The target is 8-oxo-dGTP diphosphatase from Thermodesulfobacteriota.

Target sequence: MKRFPVVAALITRGGKVFLARRPEGKLRGGLWEFPGGKLEEGEEPREALARELEEELGIKAKVGELLAEVEHDYPDVSIRLLCYACEILEGEPQPLEGQELGWFSPAEVDKLELAPADRLLWQRLRRAFPLQS

Starting nanobody, numbered sequentially along the chain: QVQLQESGGGLVQAGGSLRLSCTTSGLTNNSYIVSWFRQAPGEEREFVGAILLILETTDYADSVKGRFTISRDNAKNTFYLQMNSLKTEDTAVYYCAARRAFPLDERGRYPYWGQGTQVTVSS

This is the structural model for those sequences.
């Protein structure tokens, strides 16, 4: 099964992580995700992420380095989730696609119902703890 | 190239406070861990605390937890170790160090170190 590349943003502010919850009634509705989406034809991953953040949230963002990559097989699709560090340059996130938005401490994210691939991603990012060893 | 320089060490009375600084260059993104270590004469270097920049999360050795706090001034490329309620056993040379946080396979190795600053806590 071939995996589609999907880009996602780690946006942080004051030690909190930005996440969005899919609207009820959508595929995987009610689950929290890092904002992002699929690449369009001919699009580079960082380009795609900047476009998705503008479309979904109405923000302009600086897309930085690739932090982590996870793979996940859903029954209907297999994805390769690429997480980039992102900084908001202009605007405040708005729920332009009907999503619920939130800023969460790492401890709060640990307790959220994340989409399966996003849970794997979060666990990967979290393994930077403990900071010594 | 990542470079680090500590400052702010000195002599302080037990129960007092001191703030150490770690001025950095070459940290071009937030994918780093910046840590403080200390070493007393005849002892092995020990972990004091660290900050993971991208998540702004901190971790501390049990011996300093609740007394020491790490913070960052991003505009000045400087990290601070605020040391409160100091004890004579906190006497040591304090080092700041940095490593990349990702990929995770490089855990535990710090390629970048400062020169150290002496902290002496008198009774």
């Amino acid at each position: 099964m071939k995996r589609f590349p999907v880009v996602a943003a780690l946006i942080t502010r004051g030690g909190k992580v930005f996440l969005a919850r899919r609207p009820e009634g959508k595929l995987r509705g009610g689950l929290w995700e890092f904002p992002g989406g699929k690449l369009e034809e001919g699009e580079e991953p960082r380009e795609a992420l900047a476009r998705e953040l503008e479309e979904e949230l109405g923000i302009k963002a600086k897309v930085g380095e690739l932090l982590a990559e996870v793979e996940h097989d859903y029954p209907d699709v297999s994805i390769r989730l690429l997480c980039y560090a992102c900084e908001i340059l202009e605007g405040e996130p708005q729920p332009l696609e009907g999503q619920e938005l939130g800023w969460f401490s790492p401890a709060e994210v640990d307790k959220l119902e994340l989409a399966p691939a996003d849970r794997l991603l979060w666990q990967r990012l979290r393994r930077a703890f403990p900071l010594q060893s | 190239q990542v470079q680090l320089q500590e400052s702010g060490g000195g002599l302080v009375q037990a129960g007092g406070s001191l703030r150490l600084s770690c001025t950095t260059s070459g940290l071009t993104n937030n994918s780093y861990i910046v840590s403080w270590f200390r070493q007393a004469p005849g002892e092995e270097r020990e972990f004091v605390g660290a900050i993971l920049l991208i998540l702004e999360t901190t971790d501390y050795a049990d011996s300093v937890k609740g007394r020491f706090t790490i913070s960052r001034d991003n505009a000045k490329n400087t990290f601070y170790l605020q040391m409160n309620s100091l004890k004579t056993e906190d006497t040591a040379v304090y080092y700041c160090a940095a490593r990349r946080a990702f990929p995770l396979d490089e855990r535990g190795r710090y390629p970048y170190w400062g020169q150290g600053t002496q902290v002496t806590v008198s009774s």

All structures and binding effects here are computed, not measured.

## Mutant 1: N29R

Binder N29, in CDR1, only grazes target E65. If I introduce N29R, does binding go down?

Prediction: No, it holds steady. R29 forms a salt bridge with E65, but contact changes elsewhere may offset it. The starting nanobody remains the current lead.

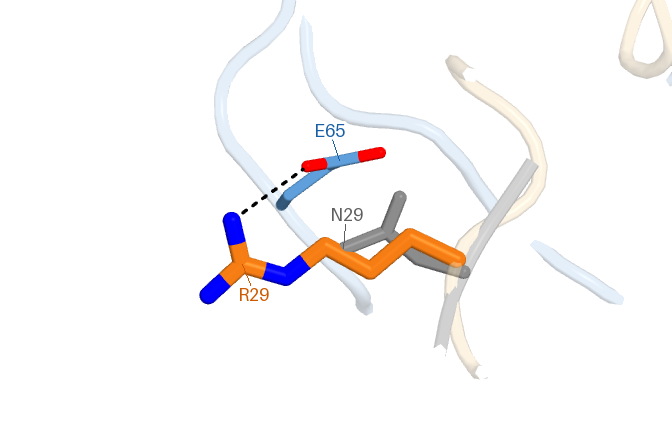
N29R beside target E65, with the old side chain gray, the new one orange and target residues blue. Dashes in these pictures mark polar contacts in a single prediction; only those that persist from model to model count as bonds in the text.

## Mutant 2: L52R

In CDR2, L52 rests against target A128 and L131. What verdict would you give L52R for binding?

Prediction: Unfavourable; binding goes down. R52 hydrogen-bonds to the target backbone at L67, R124 and R127, but the pose shifts and contacts with L131 and Q132 are lost. A long, charged side chain probably suits this nonpolar spot poorly.

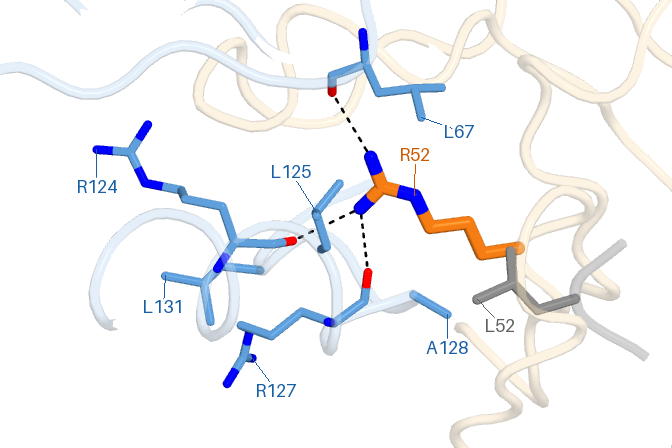
L52R with target L67, R124, R127, A128 and L131.

## Mutant 3: G108L

G108, in CDR3, scarcely reaches target S133. Does the nanobody bind better with G108L?

Prediction: No, about the same. L108 finds no lasting contact, so its added bulk probably goes unused.

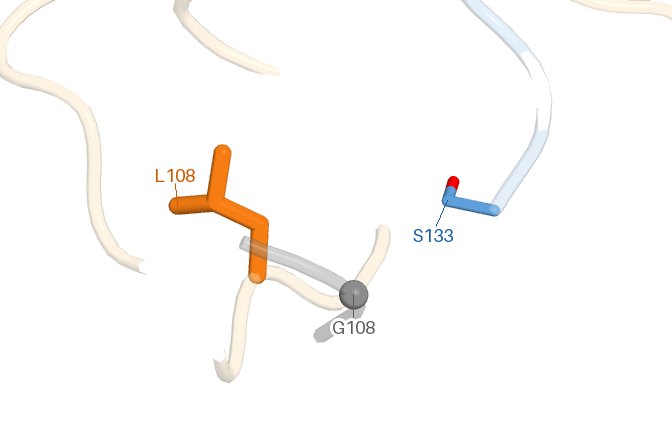
G108L near target S133.

## Mutant 4: Y110M

Y110, in CDR3, brushes target L131. What happens to binding in the Y110M mutant?

Prediction: It likely goes up. M110 makes no stable target contact. Binder L55 trades target W122 for F129, but the contacts do not clearly explain the gain. Y110M is carried forward in the current lead.

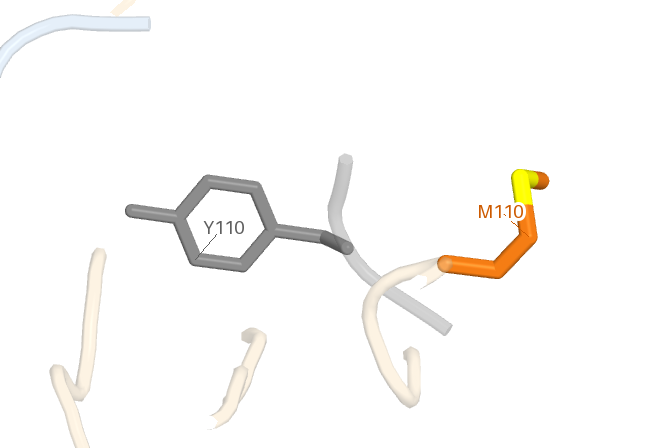
Y110M, with the old binder overlaid on the new pose.

## Mutant 5: E56S

E56, in CDR2, lies against target loop residues G14 and G15 and hydrogen-bonds to the G15 backbone. If I introduce E56S, does binding go down?

Prediction: No, it holds steady. Serine gives up those contacts, suggesting that they contribute little. The current lead keeps E56.

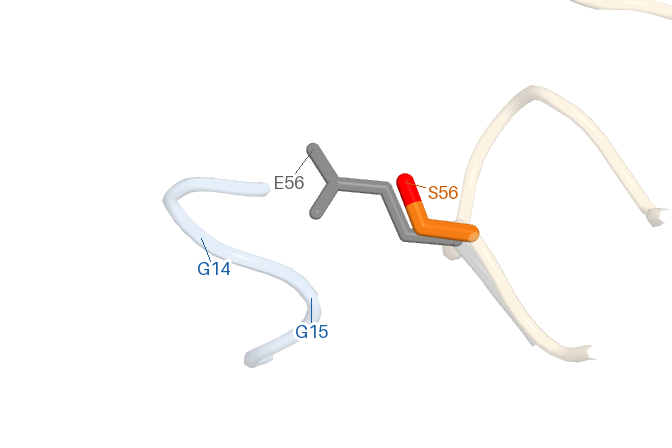
E56S beside target G14 and G15.

## Mutant 6: L104F

L104, in CDR3, contacts target R124 and R127. What verdict would you give L104F?

Prediction: Favourable; binding goes up. F104 covers target helix residues R127 and A128, while binder E106 gains a salt bridge to R127 and binder D59 a hydrogen bond to target Q132. The broad ring may fit the helix surface better. The current lead becomes L104F+Y110M.

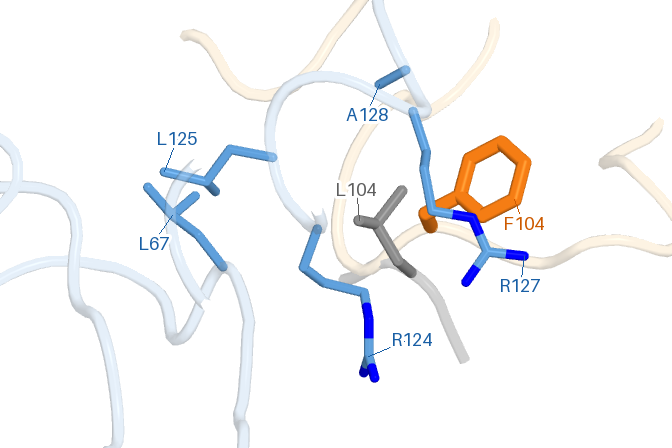
L104F with target R124, R127 and A128.

## Mutant 7: S31R+E56L

In the current lead, CDR1 residue S31 skims target E65 and L67, and binder E56 only brushes target G14 and G15. Does the nanobody bind better with S31R+E56L?

Prediction: No, worse. R31 forms a salt bridge with E65 and meets target L67 and A85, while L56 touches G15. However, the pose shifts, pulling binder I33 and A50 off target L131. That may outweigh the gains, though neither mutation can be blamed alone.

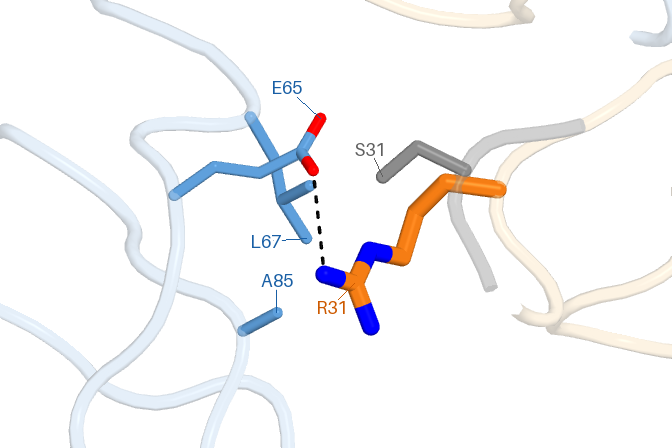
S31R with target E65, L67 and A85.

## Mutant 8: S31T+E56G

Binder S31 and E56 start from the same faint contacts. What happens to binding with S31T+E56G?

Prediction: It likely goes down. T31 leans on target E65, and G56 has no lasting partner. Glycine might loosen CDR2, or branched threonine might fit awkwardly; the contacts do not settle it.

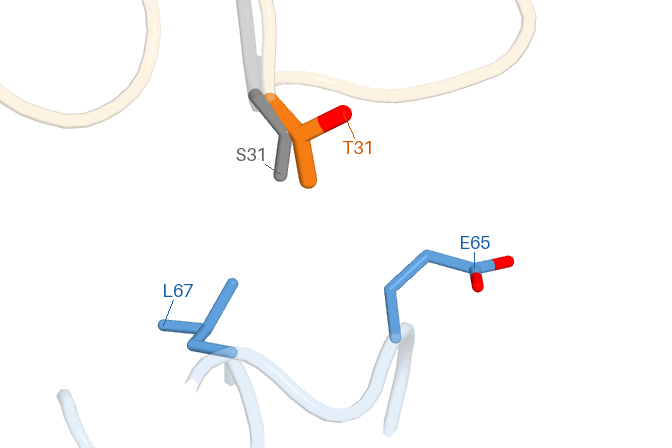
S31T beside target E65 and L67.

## Mutant 9: P103L+F104L

In CDR3, P103 grazes target L66 and L67, while F104 covers target R127 and A128. If I introduce P103L+F104L, does binding go down?

Prediction: Yes, it drops sharply. Neither leucine holds a target contact, and the pose shifts. F104L undoes an earlier gain, and losing the rigid proline may also disturb the loop's shape.

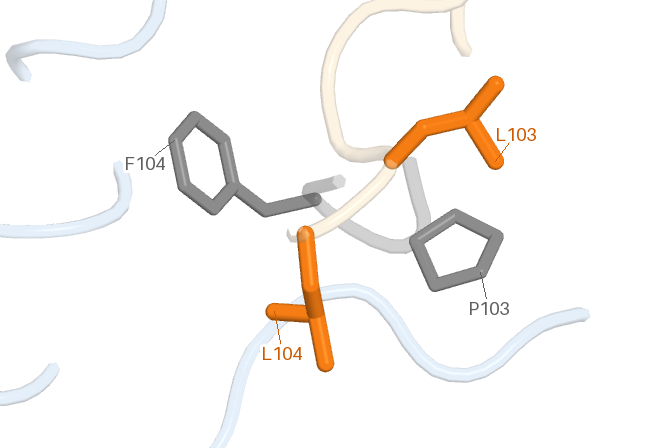
P103L+F104L, with the old binder overlaid on the new pose.

## Mutant 10: N29P

Binder N29 now hydrogen-bonds to target E65. What verdict would you give N29P?

Prediction: Very unfavourable; binding falls steeply. P29 still touches E65 but cannot donate a hydrogen bond, and it may distort CDR1. Arginine, tolerated here earlier, can still make a polar link.

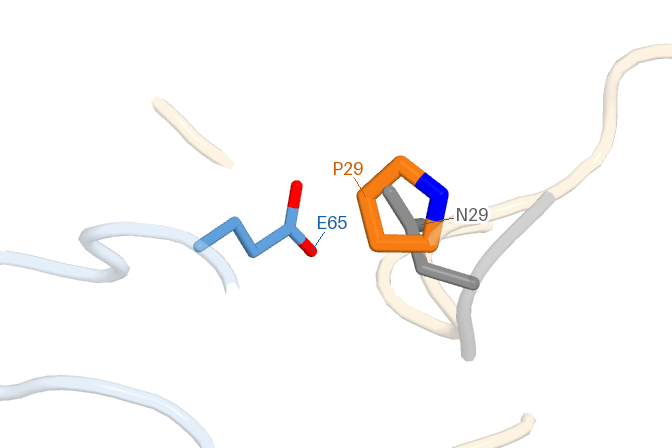
N29P beside target E65.

## Mutant 11: F102I

F102, in CDR3, nestles among target L67, L125 and A128. Does the nanobody bind better with F102I?

Prediction: No, far worse. I102 loses all three contacts and merely brushes target F129 as the pose shifts. Isoleucine probably cannot fill the space that the ring spans between strand and helix.

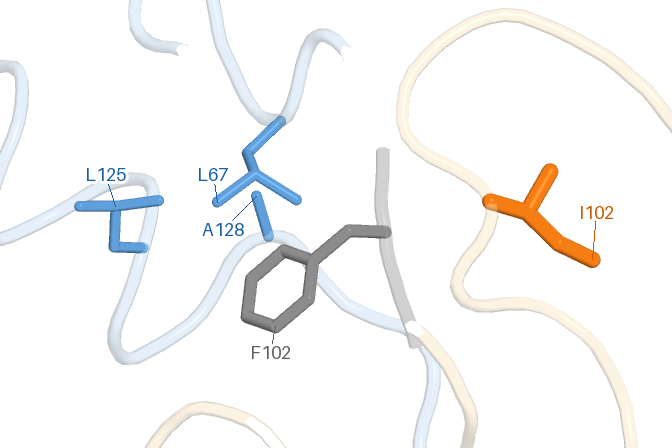
F102I with target L67, L125 and A128.

## Mutant 12: N29Y+S31D

Binder N29 hydrogen-bonds to target E65, and binder S31 skims target E65 and L67. What happens to binding with N29Y+S31D?

Prediction: It likely goes down a long way. No reliable pose emerges, so the new contacts are unknown. Aspartate could repel E65 and tyrosine could be too bulky, but their effects cannot be separated.

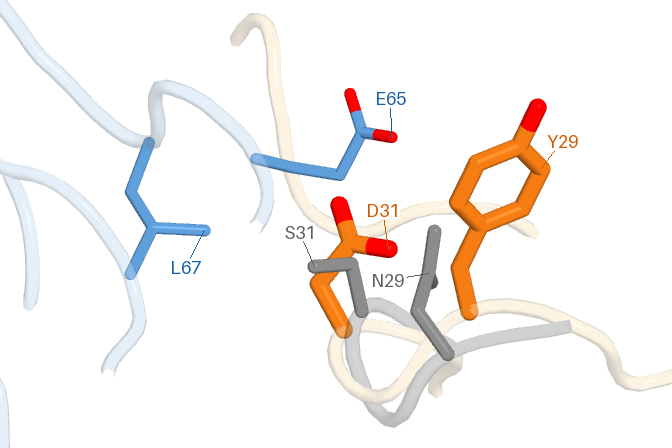
N29Y+S31D with target E65 and L67.

## Mutant 13: S31N+L55F

Binder S31 lightly touches target E65 and L67, while CDR2 residue L55 contacts target T12 and F129. If I introduce S31N+L55F, does binding go down?

Prediction: No, it goes up. N31 hydrogen-bonds to E65 and rests against L67. F55 keeps both of leucine's partners and adds target L10, V17, P106 and W122, apparently filling a largely hydrophobic pocket. Either mutation or both could drive the gain, and both join the current lead.

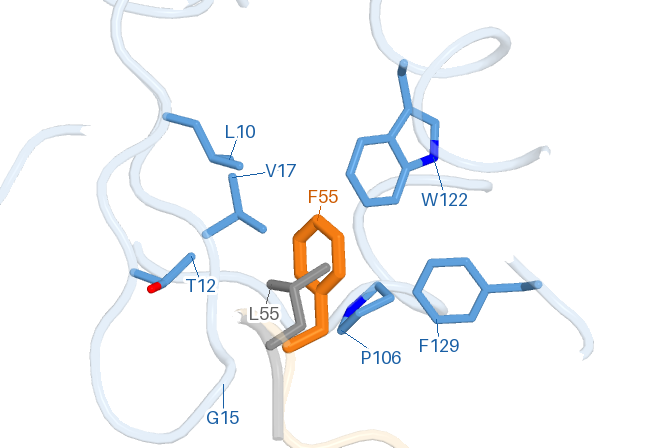
L55F among target L10, T12, V17, P106, W122 and F129.

## Mutant 14: A50W

A50, in CDR2, sits against target L131. What verdict would you give A50W?

Prediction: Unfavourable; binding goes down. W50 reaches target A128, F129 and P130, but binder I33 and L52 lose L131, and framework F47 loses target Q132. Tryptophan probably crowds the target's tail out of its seat.

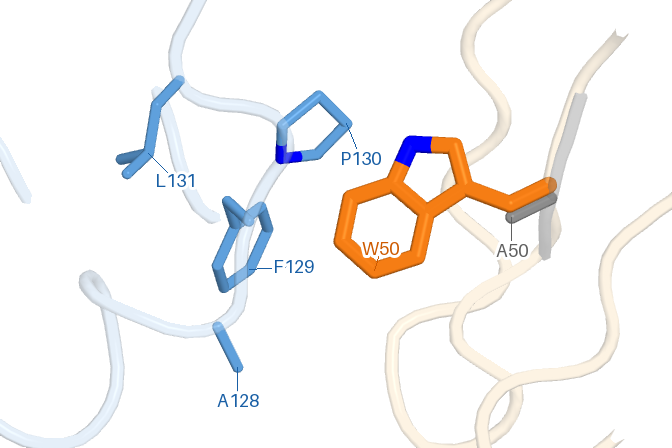
A50W with target A128, F129, P130 and L131.

## Mutant 15: L52D

Binder L52 now lies against target F129 and L131. Does the nanobody bind better with L52D?

Prediction: No, far worse. D52 keeps only F129, and binder I54 loses its backbone hydrogen bond to target T12 and its contact with target L67. As with arginine, placing a charge among nonpolar residues is probably costly.

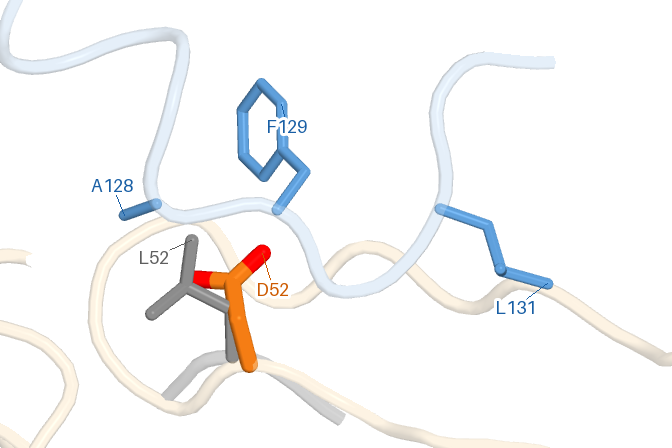
L52D with target A128, F129 and L131.

## What the predictions favour

The best design overall is S31N+L55F+L104F+Y110M. It is predicted to bind far better than the starting nanobody, with a confidently modelled interface.

Final sequence: QVQLQESGGGLVQAGGSLRLSCTTSGLTNNNYIVSWFRQAPGEEREFVGAILLIFETTDYADSVKGRFTISRDNAKNTFYLQMNSLKTEDTAVYYCAARRAFPFDERGRMPYWGQGTQVTVSS

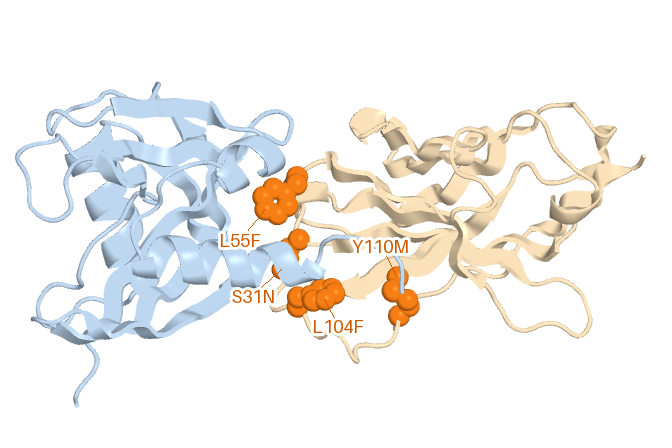
The final complex, with the target pale blue, the binder pale orange and the mutated side chains as orange spheres.

The predictions favour a hydrophobic core built on aromatic binder residues. F102 spans target L67, L125 and A128, and F104 covers target R127 and A128, with binder P103 best retained between them. F55 occupies the pocket around target W122 and F129, although its benefit appears only together with N31. Around target L131, the binder does best with nonpolar I33 and L52 and a small A50.

At the polar edges, target E65 pairs with binder N29, N31 and R100, all hydrogen-bond donors, and target R127 pairs with binder E106. Binder M110 is favoured for unclear reasons, while serine at 56 and leucine at 108 make little difference.

The predictions argue against charge at binder position 52, a bulky ring at 50, proline at 29, and smaller aliphatic replacements for the rings at 102 and 104. An added salt bridge or hydrogen bond does not guarantee better predicted binding, especially if the binder loses its hold on target L131.